Designing a minibinder against CheW

The target is the chemotaxis protein CheW.

Target sequence: MAEEQLVVFLLGKEEYGISISQVREIIQHEGATKIPNRSDYMEGIINLRGKIIPLVDLSVKFGTKKENAVERRAIIIETAGQELGIIVDAVTEVLKLNDMEIDSVPVTAASYDYVRGLGKKNGRLLVLLDVERLFDSRELVKLQEAIL

Starting binder sequence: NLDADSLKVLLRFYIRLARRDHSISVAEWKEILAHFEKAVEAAQEEVGDPELERDFEEFKEVVEEIERKAAAQ

Backbone model:
Amino acid sequence: MAEEQLVVFLLGKEEYGISISQVREIIQHEGATKIPNRSDYMEGIINLRGKIIPLVDLSVKFGTKKENAVERRAIIIETAGQELGIIVDAVTEVLKLNDMEIDSVPVTAASYDYVRGLGKKNGRLLVLLDVERLFDSRELVKLQEAIL
Amino acid sequence: NLDADSLKVLLRFYIRLARRDHSISVAEWKEILAHFEKAVEAAQEEVGDPELERDFEEFKEVVEEIERKAAAQ
Repeated sequence: MAEEQLVVFLLGKEEYGISISQVREIIQHEGATKIPNRSDYMEGIINLRGKIIPLVDLSVKFGTKKENAVERRAIIIETAGQELGIIVDAVTEVLKLNDMEIDSVPVTAASYDYVRGLGKKNGRLLVLLDVERLFDSRELVKLQEAIL
Repeated sequence: NLDADSLKVLLRFYIRLARRDHSISVAEWKEILAHFEKAVEAAQEEVGDPELERDFEEFKEVVEEIERKAAAQ
């Protein structure tokens, strides 16, 4: 029986999970340098050890009501050869789920569908995301163009 | 099969997604709606959850609005 380790994070009161294998690191979110003409969910950029990394506010991208989270985190991921940070309200744990603890969504494969399942463990429900599908190629181009 | 609590979490997420700019087509939204309809019917056969029914009707209304806007062009 296969097991998967997920980084669990919050947007508001809702729990989400992404595979730990897709996470480069997790840092405190202490702000970003704002830039003009960016996507509405792009908060700005940071300099991480000499690399300029765009930060994306997932609550804006998903249309979730913003909370006044005190200790937000940025999860650094790589997709399509580009590094970016996703800002979340909190990172709470690494959770192990097996195949029986993940339900399929009642959705056929759409061309852009980054929900890969619903995790269920100990009465908790988590929306499981596929990092490689979170941003399409057009969105990634816009994020890169904004930092030029 | 998904239970009512699971379906409400998913519906709330997909309602928000349907209201944002994205690349999912009208045909794909209709297909998603049909899958949720079957899942909701199955979950409601034994215990009626009025919040689940309300969330499904909201999703249906959002998808129908997407259809209307596409047809009006």

All structures and binding outcomes described here are computed predictions, not experimental observations.

Variant 1. What does p.Leu2Asp do in the binder's N-terminal loop? Result: Predicted affinity falls, and the starting design remains the incumbent. Leu2 rests against target Asp103 and Pro106, whereas Asp2 only grazes target Lys120. Binder His35 and Phe36 also lose contact with Pro106, and binder Asp3 loses its salt bridge to Lys120. A short, charged side chain is probably a poor cover for the nonpolar proline ring.

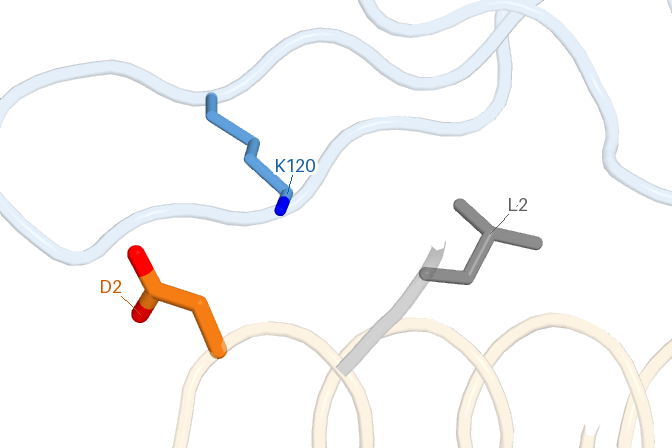
The p.Leu2Asp change near target Lys120, with the old binder overlaid on the new pose, the old side chain gray, the new one orange and target residues blue. Only one of the repeated predictions is pictured each time, with dashes for its possible hydrogen bonds; some don't hold up in repeat predictions, and the text doesn't count them.

Variant 2. How does an aromatic ring fare there, with p.Leu2Phe? Result: The change is expected to hurt and is dropped. Phe2 still meets target Asp103 and Pro106, but binder Leu10 parts from target Val105, and binder Phe36 from Pro106. The rigid ring may keep its own contacts at its neighbors' expense.

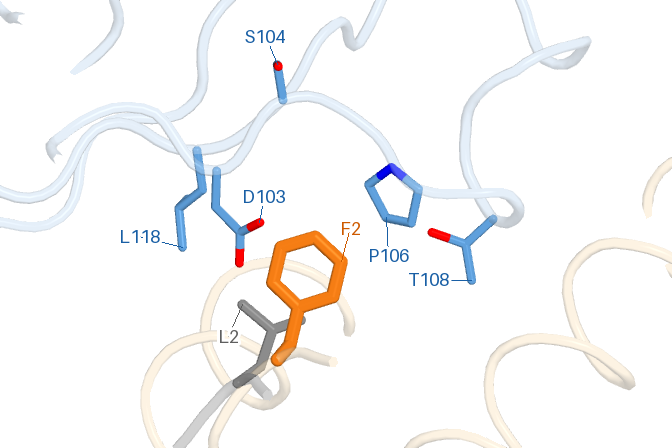
The p.Leu2Phe change with target Asp103, Pro106 and Leu118.

Variant 3. What follows from p.Arg20Gln in the binder's first helix? Result: It is predicted to be neutral, so the incumbent stays. Arg20 forms a salt bridge with target Asp40 and hydrogen bonds to the backbone of target Val60 and Lys61. Gln20 instead lies against target Phe62 and Gly63, while binder Ser6 gains a hydrogen bond to target Lys120. The arginine's polar contacts appear replaceable.

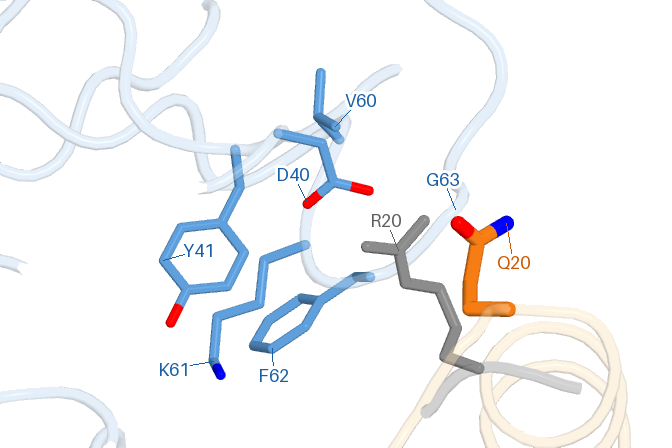
The p.Arg20Gln change with target Asp40, Val60, Lys61, Phe62 and Gly63.

Variant 4. What is the effect of p.Leu2Met in the N-terminal loop? Result: Predicted affinity is about the same, and leucine stays. Met2 keeps the contact with target Asp103 and gives up target Pro106. That loss alone seems affordable, which suggests that aspartate and phenylalanine suffer from disturbing other contacts, something the flexible methionine avoids.

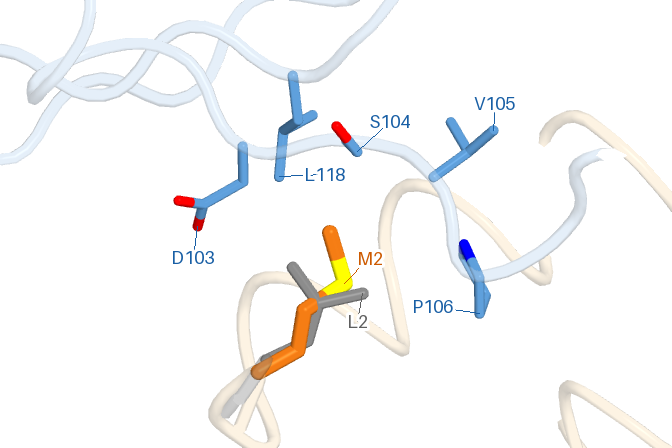
The p.Leu2Met change beside target Asp103 through Pro106.

Variant 5. How does p.Arg20Val in the first helix compare with the incumbent? Result: It far outperforms it in silico and becomes the new incumbent. Val20 trades the arginine's polar bonds for packing against target Phe62 and Gly63. Binder Arg16 now reaches Gly63, and binder Leu17 reaches Phe62. Since glutamine touches the same pair without benefit, a compact nonpolar side chain probably helps by letting the helix settle closer. The bond from binder Ser6 to target Lys120 also appears, but it does so in variants that bring no gain.

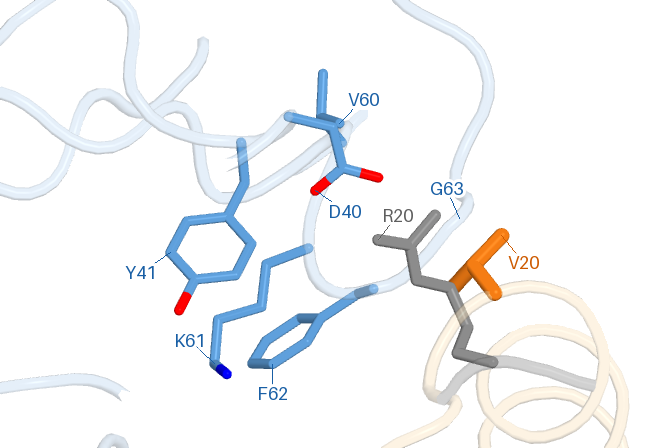
The p.Arg20Val change with target Asp40, Phe62 and Gly63.

Variant 6. What happens with p.Leu2Glu + p.Phe13Ala + p.Glu28Gln, spanning the N-terminal loop and both helices? Result: The variant is far less likely to bind, by the model, and is discarded. No reliable placement on the target emerges. In the incumbent, Phe13 nestles among target Tyr16, Phe62, Tyr114 and Val115, Leu2 covers target Asp103 and Pro106, and Glu28 just brushes target Tyr112. Removing the large ring is a plausible cause, though the three changes cannot be separated.

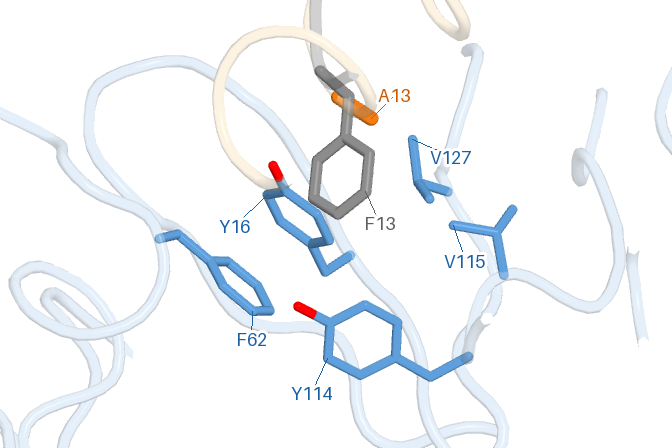
The p.Phe13Ala change with target Tyr16, Phe62, Tyr114 and Val115.

Variant 7. What comes of p.Arg16Lys + p.Leu17Phe + p.Glu31Arg across the two helices? Result: Predicted affinity falls sharply, and the incumbent stands. Lys16 preserves the salt bridge to target Glu14 and the contact with target Thr64, but loses target Gly63. Position 17 switches from target Phe62 to Tyr114. Glu31 skims target Thr108 and Ala109, while Arg31 finds no stable partner. A looser fit around Phe62 and Gly63 may contribute, but no single change can be blamed.

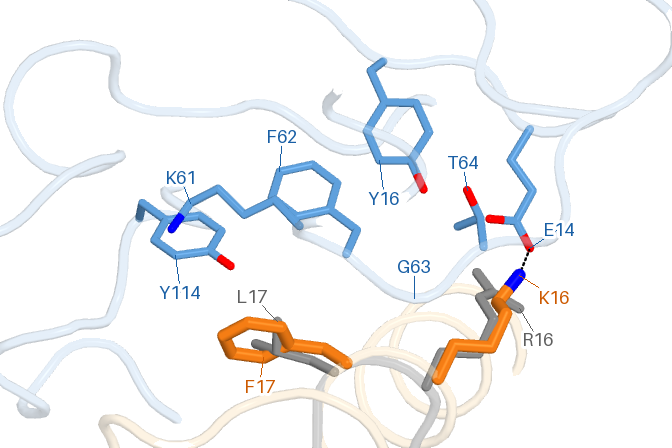
The p.Arg16Lys and p.Leu17Phe changes with target Glu14, Phe62, Gly63, Thr64 and Tyr114.

Variant 8. How do the helices respond to p.Leu17Asp + p.Glu31Tyr + p.Ala39Phe? Result: The combination is predicted to be strongly deleterious and is rejected. The complex is too uncertain to assign new contacts. Aspartate puts a charge where Leu17 meets target Phe62, and phenylalanine adds bulk where Ala39 meets target Pro106. Either could spoil the fit, as could a tyrosine near target Thr108 and Ala109.

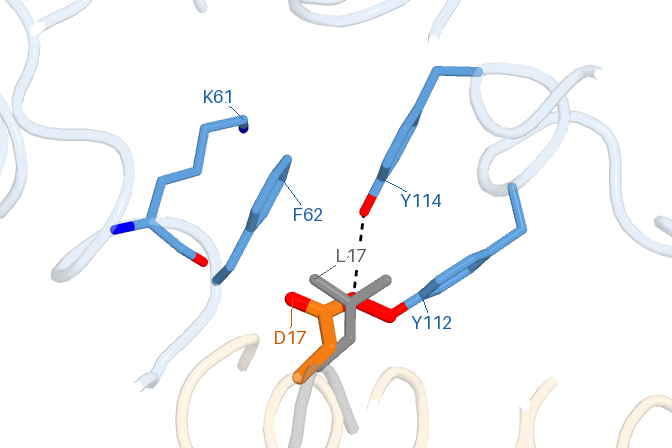
The p.Leu17Asp change with target Lys61, Phe62, Tyr112 and Tyr114.

Variant 9. What about p.Leu17Pro + p.Val20Arg + p.His35Asn, again in the helices? Result: This variant underperforms badly in silico and is set aside. Positions 17 and 20 lose their hold on the target's Phe62 and Gly63 patch, and binder Leu10 leaves target Leu118. Asn35 keeps the histidine's packing against target Pro106 and Val107 and adds a bond to the Pro106 backbone, while binder Arg19 engages target Asp113 and Tyr114. These polar gains apparently cannot repay the packing lost along the first helix, which proline may distort.

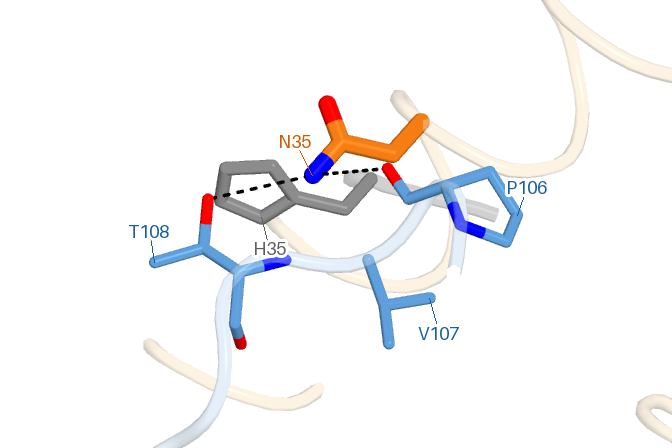
The p.His35Asn change with target Pro106, Val107 and Thr108.

Variant 10. What does p.Asp5Tyr do early in the first helix? Result: It is expected to hurt, so Asp5 stays. The aspartate hardly reaches target Leu125, whereas tyrosine lies against it. Binder Ile32 also gains target Tyr112, while binder Phe13 loses target Tyr114. These contacts do not clearly explain the decline.

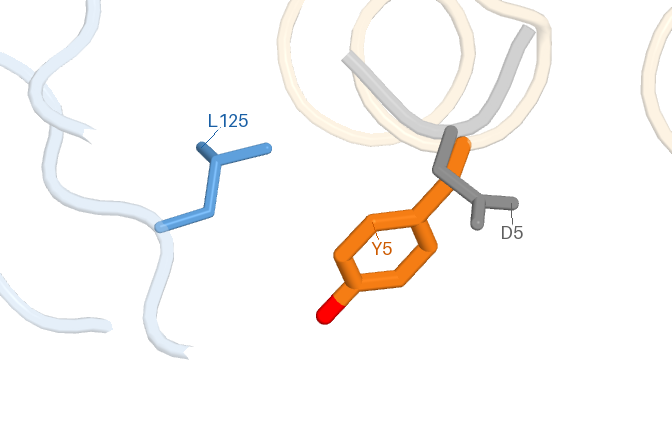
The p.Asp5Tyr change beside target Leu125.

Variant 11. How does p.His35Asp fare in the second helix? Result: Predicted affinity rises, and Asp35 joins Val20 in the incumbent. Aspartate retains the packing against target Pro106 and Val107, extends it to target Thr108, and hydrogen bonds to that threonine's backbone and side chain. A carboxylate is well suited to accept bonds from an amide and a hydroxyl, which probably explains the gain. Binder Tyr14, Leu17 and Asp21 also engage target Tyr112, although binder Phe13 loses target Tyr114 here too.

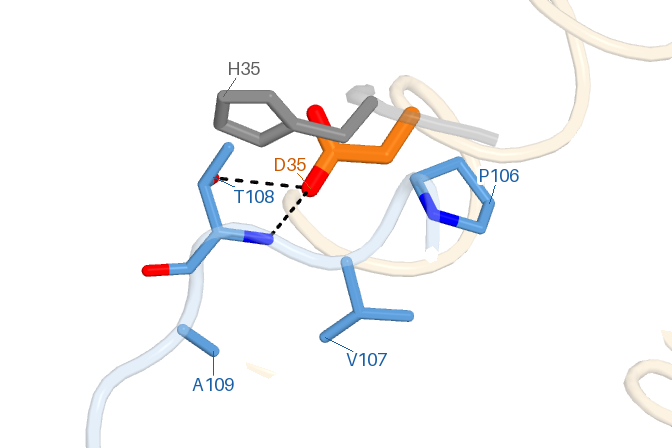
The p.His35Asp change beside target Pro106 through Ala109.

Variant 12. What is the effect of p.Leu17Ala + p.Ile24Thr + p.Ala27Ser, in the first helix, connecting loop and second helix respectively? Result: The set is predicted to be beneficial, and all three changes are carried forward. Ala17 gives up target Phe62 but keeps target Tyr112, position 24 moves from Tyr112 to target Ser111, and position 27 has no lasting target contact either way. Binder Phe13 gains Tyr112 and binder Glu28 bonds to the backbone of target Ala110, while binder Arg16 loses its salt bridge to target Glu14. Smaller side chains at 17 and 24 may make room for this target loop, but the credit cannot be divided.

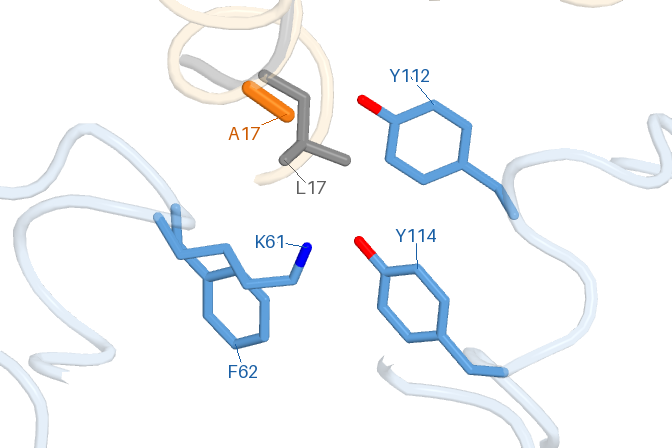
The p.Leu17Ala change with target Phe62, Tyr112 and Tyr114.

Variant 13. What follows from p.Asp3Glu + p.Ser6Trp + p.Ala17Tyr in the N-terminal loop and first helix? Result: By the model, binding becomes much less likely, and the incumbent is kept. The variant has no dependable bound arrangement. Before the changes, Asp3 and Ser6 both bond to target Lys120, and Ala17 sits against target Tyr112. Two large rings in place of small side chains may crowd the interface.

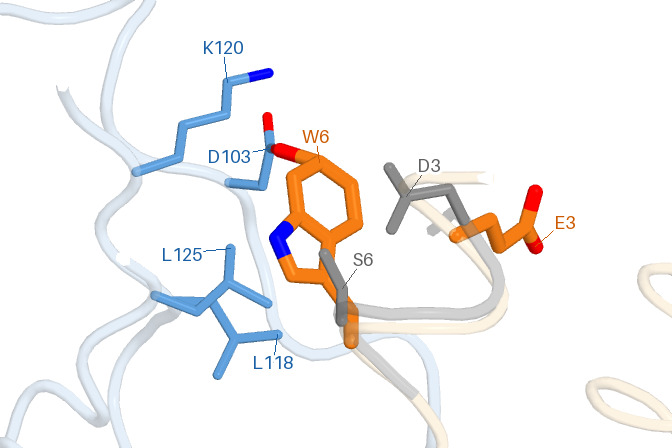
The p.Ser6Trp and p.Asp3Glu changes with target Asp103, Leu118, Lys120 and Leu125.

Variant 14. What does p.Tyr14Leu do midway along the first helix? Result: It performs about as well as the incumbent in silico and is not adopted. Tyr14 touches target Val107 and Tyr112, and leucine keeps only the latter. Binder Ile32 and Asp35 also lose Val107, while binder Phe13 regains target Tyr114. An aromatic ring seems dispensable at position 14.

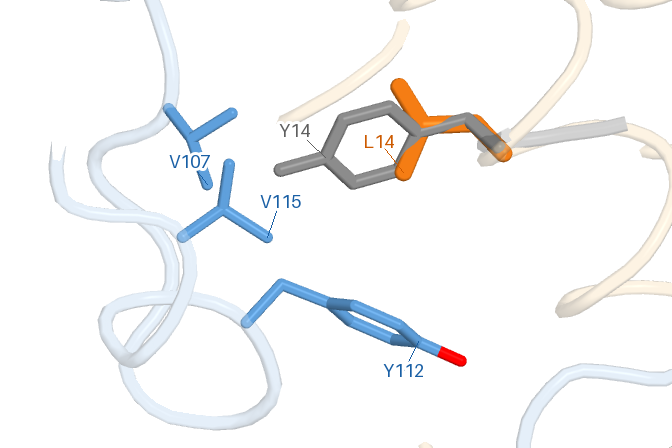
The p.Tyr14Leu change with target Val107, Tyr112 and Val115.

Variant 15. How does p.Tyr14Phe + p.Ala17Pro + p.Asp35Gln fare across the helices? Result: Predicted affinity falls, leaving the incumbent in place. All three positions keep their partners, including the bonds from position 35 to target Thr108. Elsewhere, binder Phe13 loses target Tyr112 and binder Glu31 loses its bond to Thr108, though binder Arg16 recovers its salt bridge to target Glu14. Helix strain from proline is a reasonable but unproven explanation.

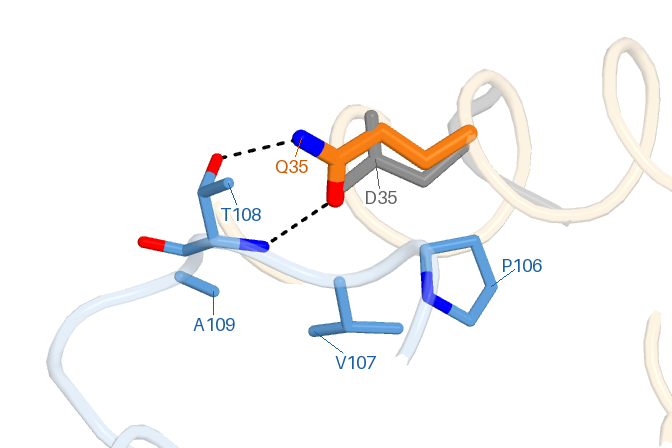
The p.Asp35Gln change beside target Pro106 through Ala109.

Variant 16. What happens with p.Phe13Gln in the first helix? Result: The change is predicted to be strongly deleterious, and Phe13 stays. The ring contacts target Tyr16, Phe62, Tyr112 and Val115, whereas glutamine reaches only Tyr16, to which it hydrogen bonds. Binder Tyr14, Ala17 and Asp21 all lose Tyr112, with Tyr14 shifting to target Asp113 and Val115. A polar side chain apparently cannot fill this largely aromatic pocket or support the contacts around it.

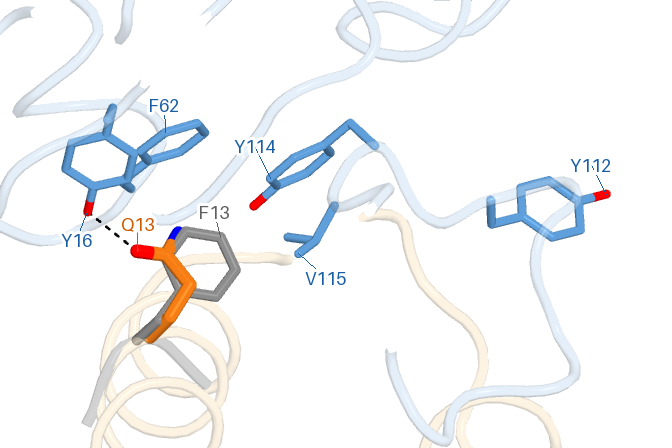
The p.Phe13Gln change with target Tyr16, Phe62, Tyr112 and Val115.

The best design overall is variant 12, which carries p.Leu17Ala + p.Arg20Val + p.Ile24Thr + p.Ala27Ser + p.His35Asp. It far outperforms the starting design in silico, and its interface is predicted with confidence.

Final binder sequence: NLDADSLKVLLRFYIRAARVDHSTSVSEWKEILADFEKAVEAAQEEVGDPELERDFEEFKEVVEEIERKAAAQ

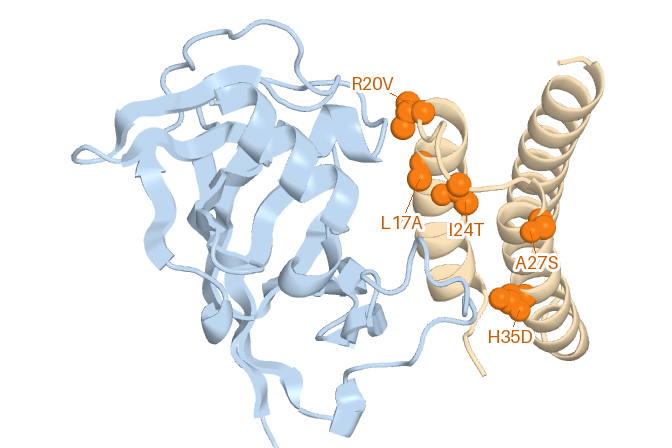
The whole final complex, with the target pale blue, the binder pale orange and side chains that differ from the start as orange spheres.

Against CheW, the predictions favor a first helix with a closely fitting nonpolar face. Binder Phe13 fills the pocket of target Tyr16, Phe62, Tyr112 and Val115, while binder Val9 and Leu10 cover target Leu125, Val105 and Leu118. At binder position 20, beside target Gly63, compact valine is preferred to arginine or glutamine. Position 14 accepts tyrosine or leucine, and Ala17 is favored in combination with Thr24 and Ser27.

The second helix follows the target loop from Pro106 to Tyr112. Here the predictions favor aspartate at binder position 35, bonding to target Thr108, alongside nonpolar packing from binder Trp29, Ile32, Phe36 and Ala39 and hydrogen bonds from binder Glu28 and Glu31. In the binder's N-terminal loop, position 2 suits leucine or methionine.

The predictions disfavor giving up the ring at binder position 13, placing aspartate or phenylalanine at 2, and placing tyrosine at 5. Proline, aspartate and aromatic residues at 17, and large rings at 6 or 39, also look risky, though that evidence comes only from combined changes.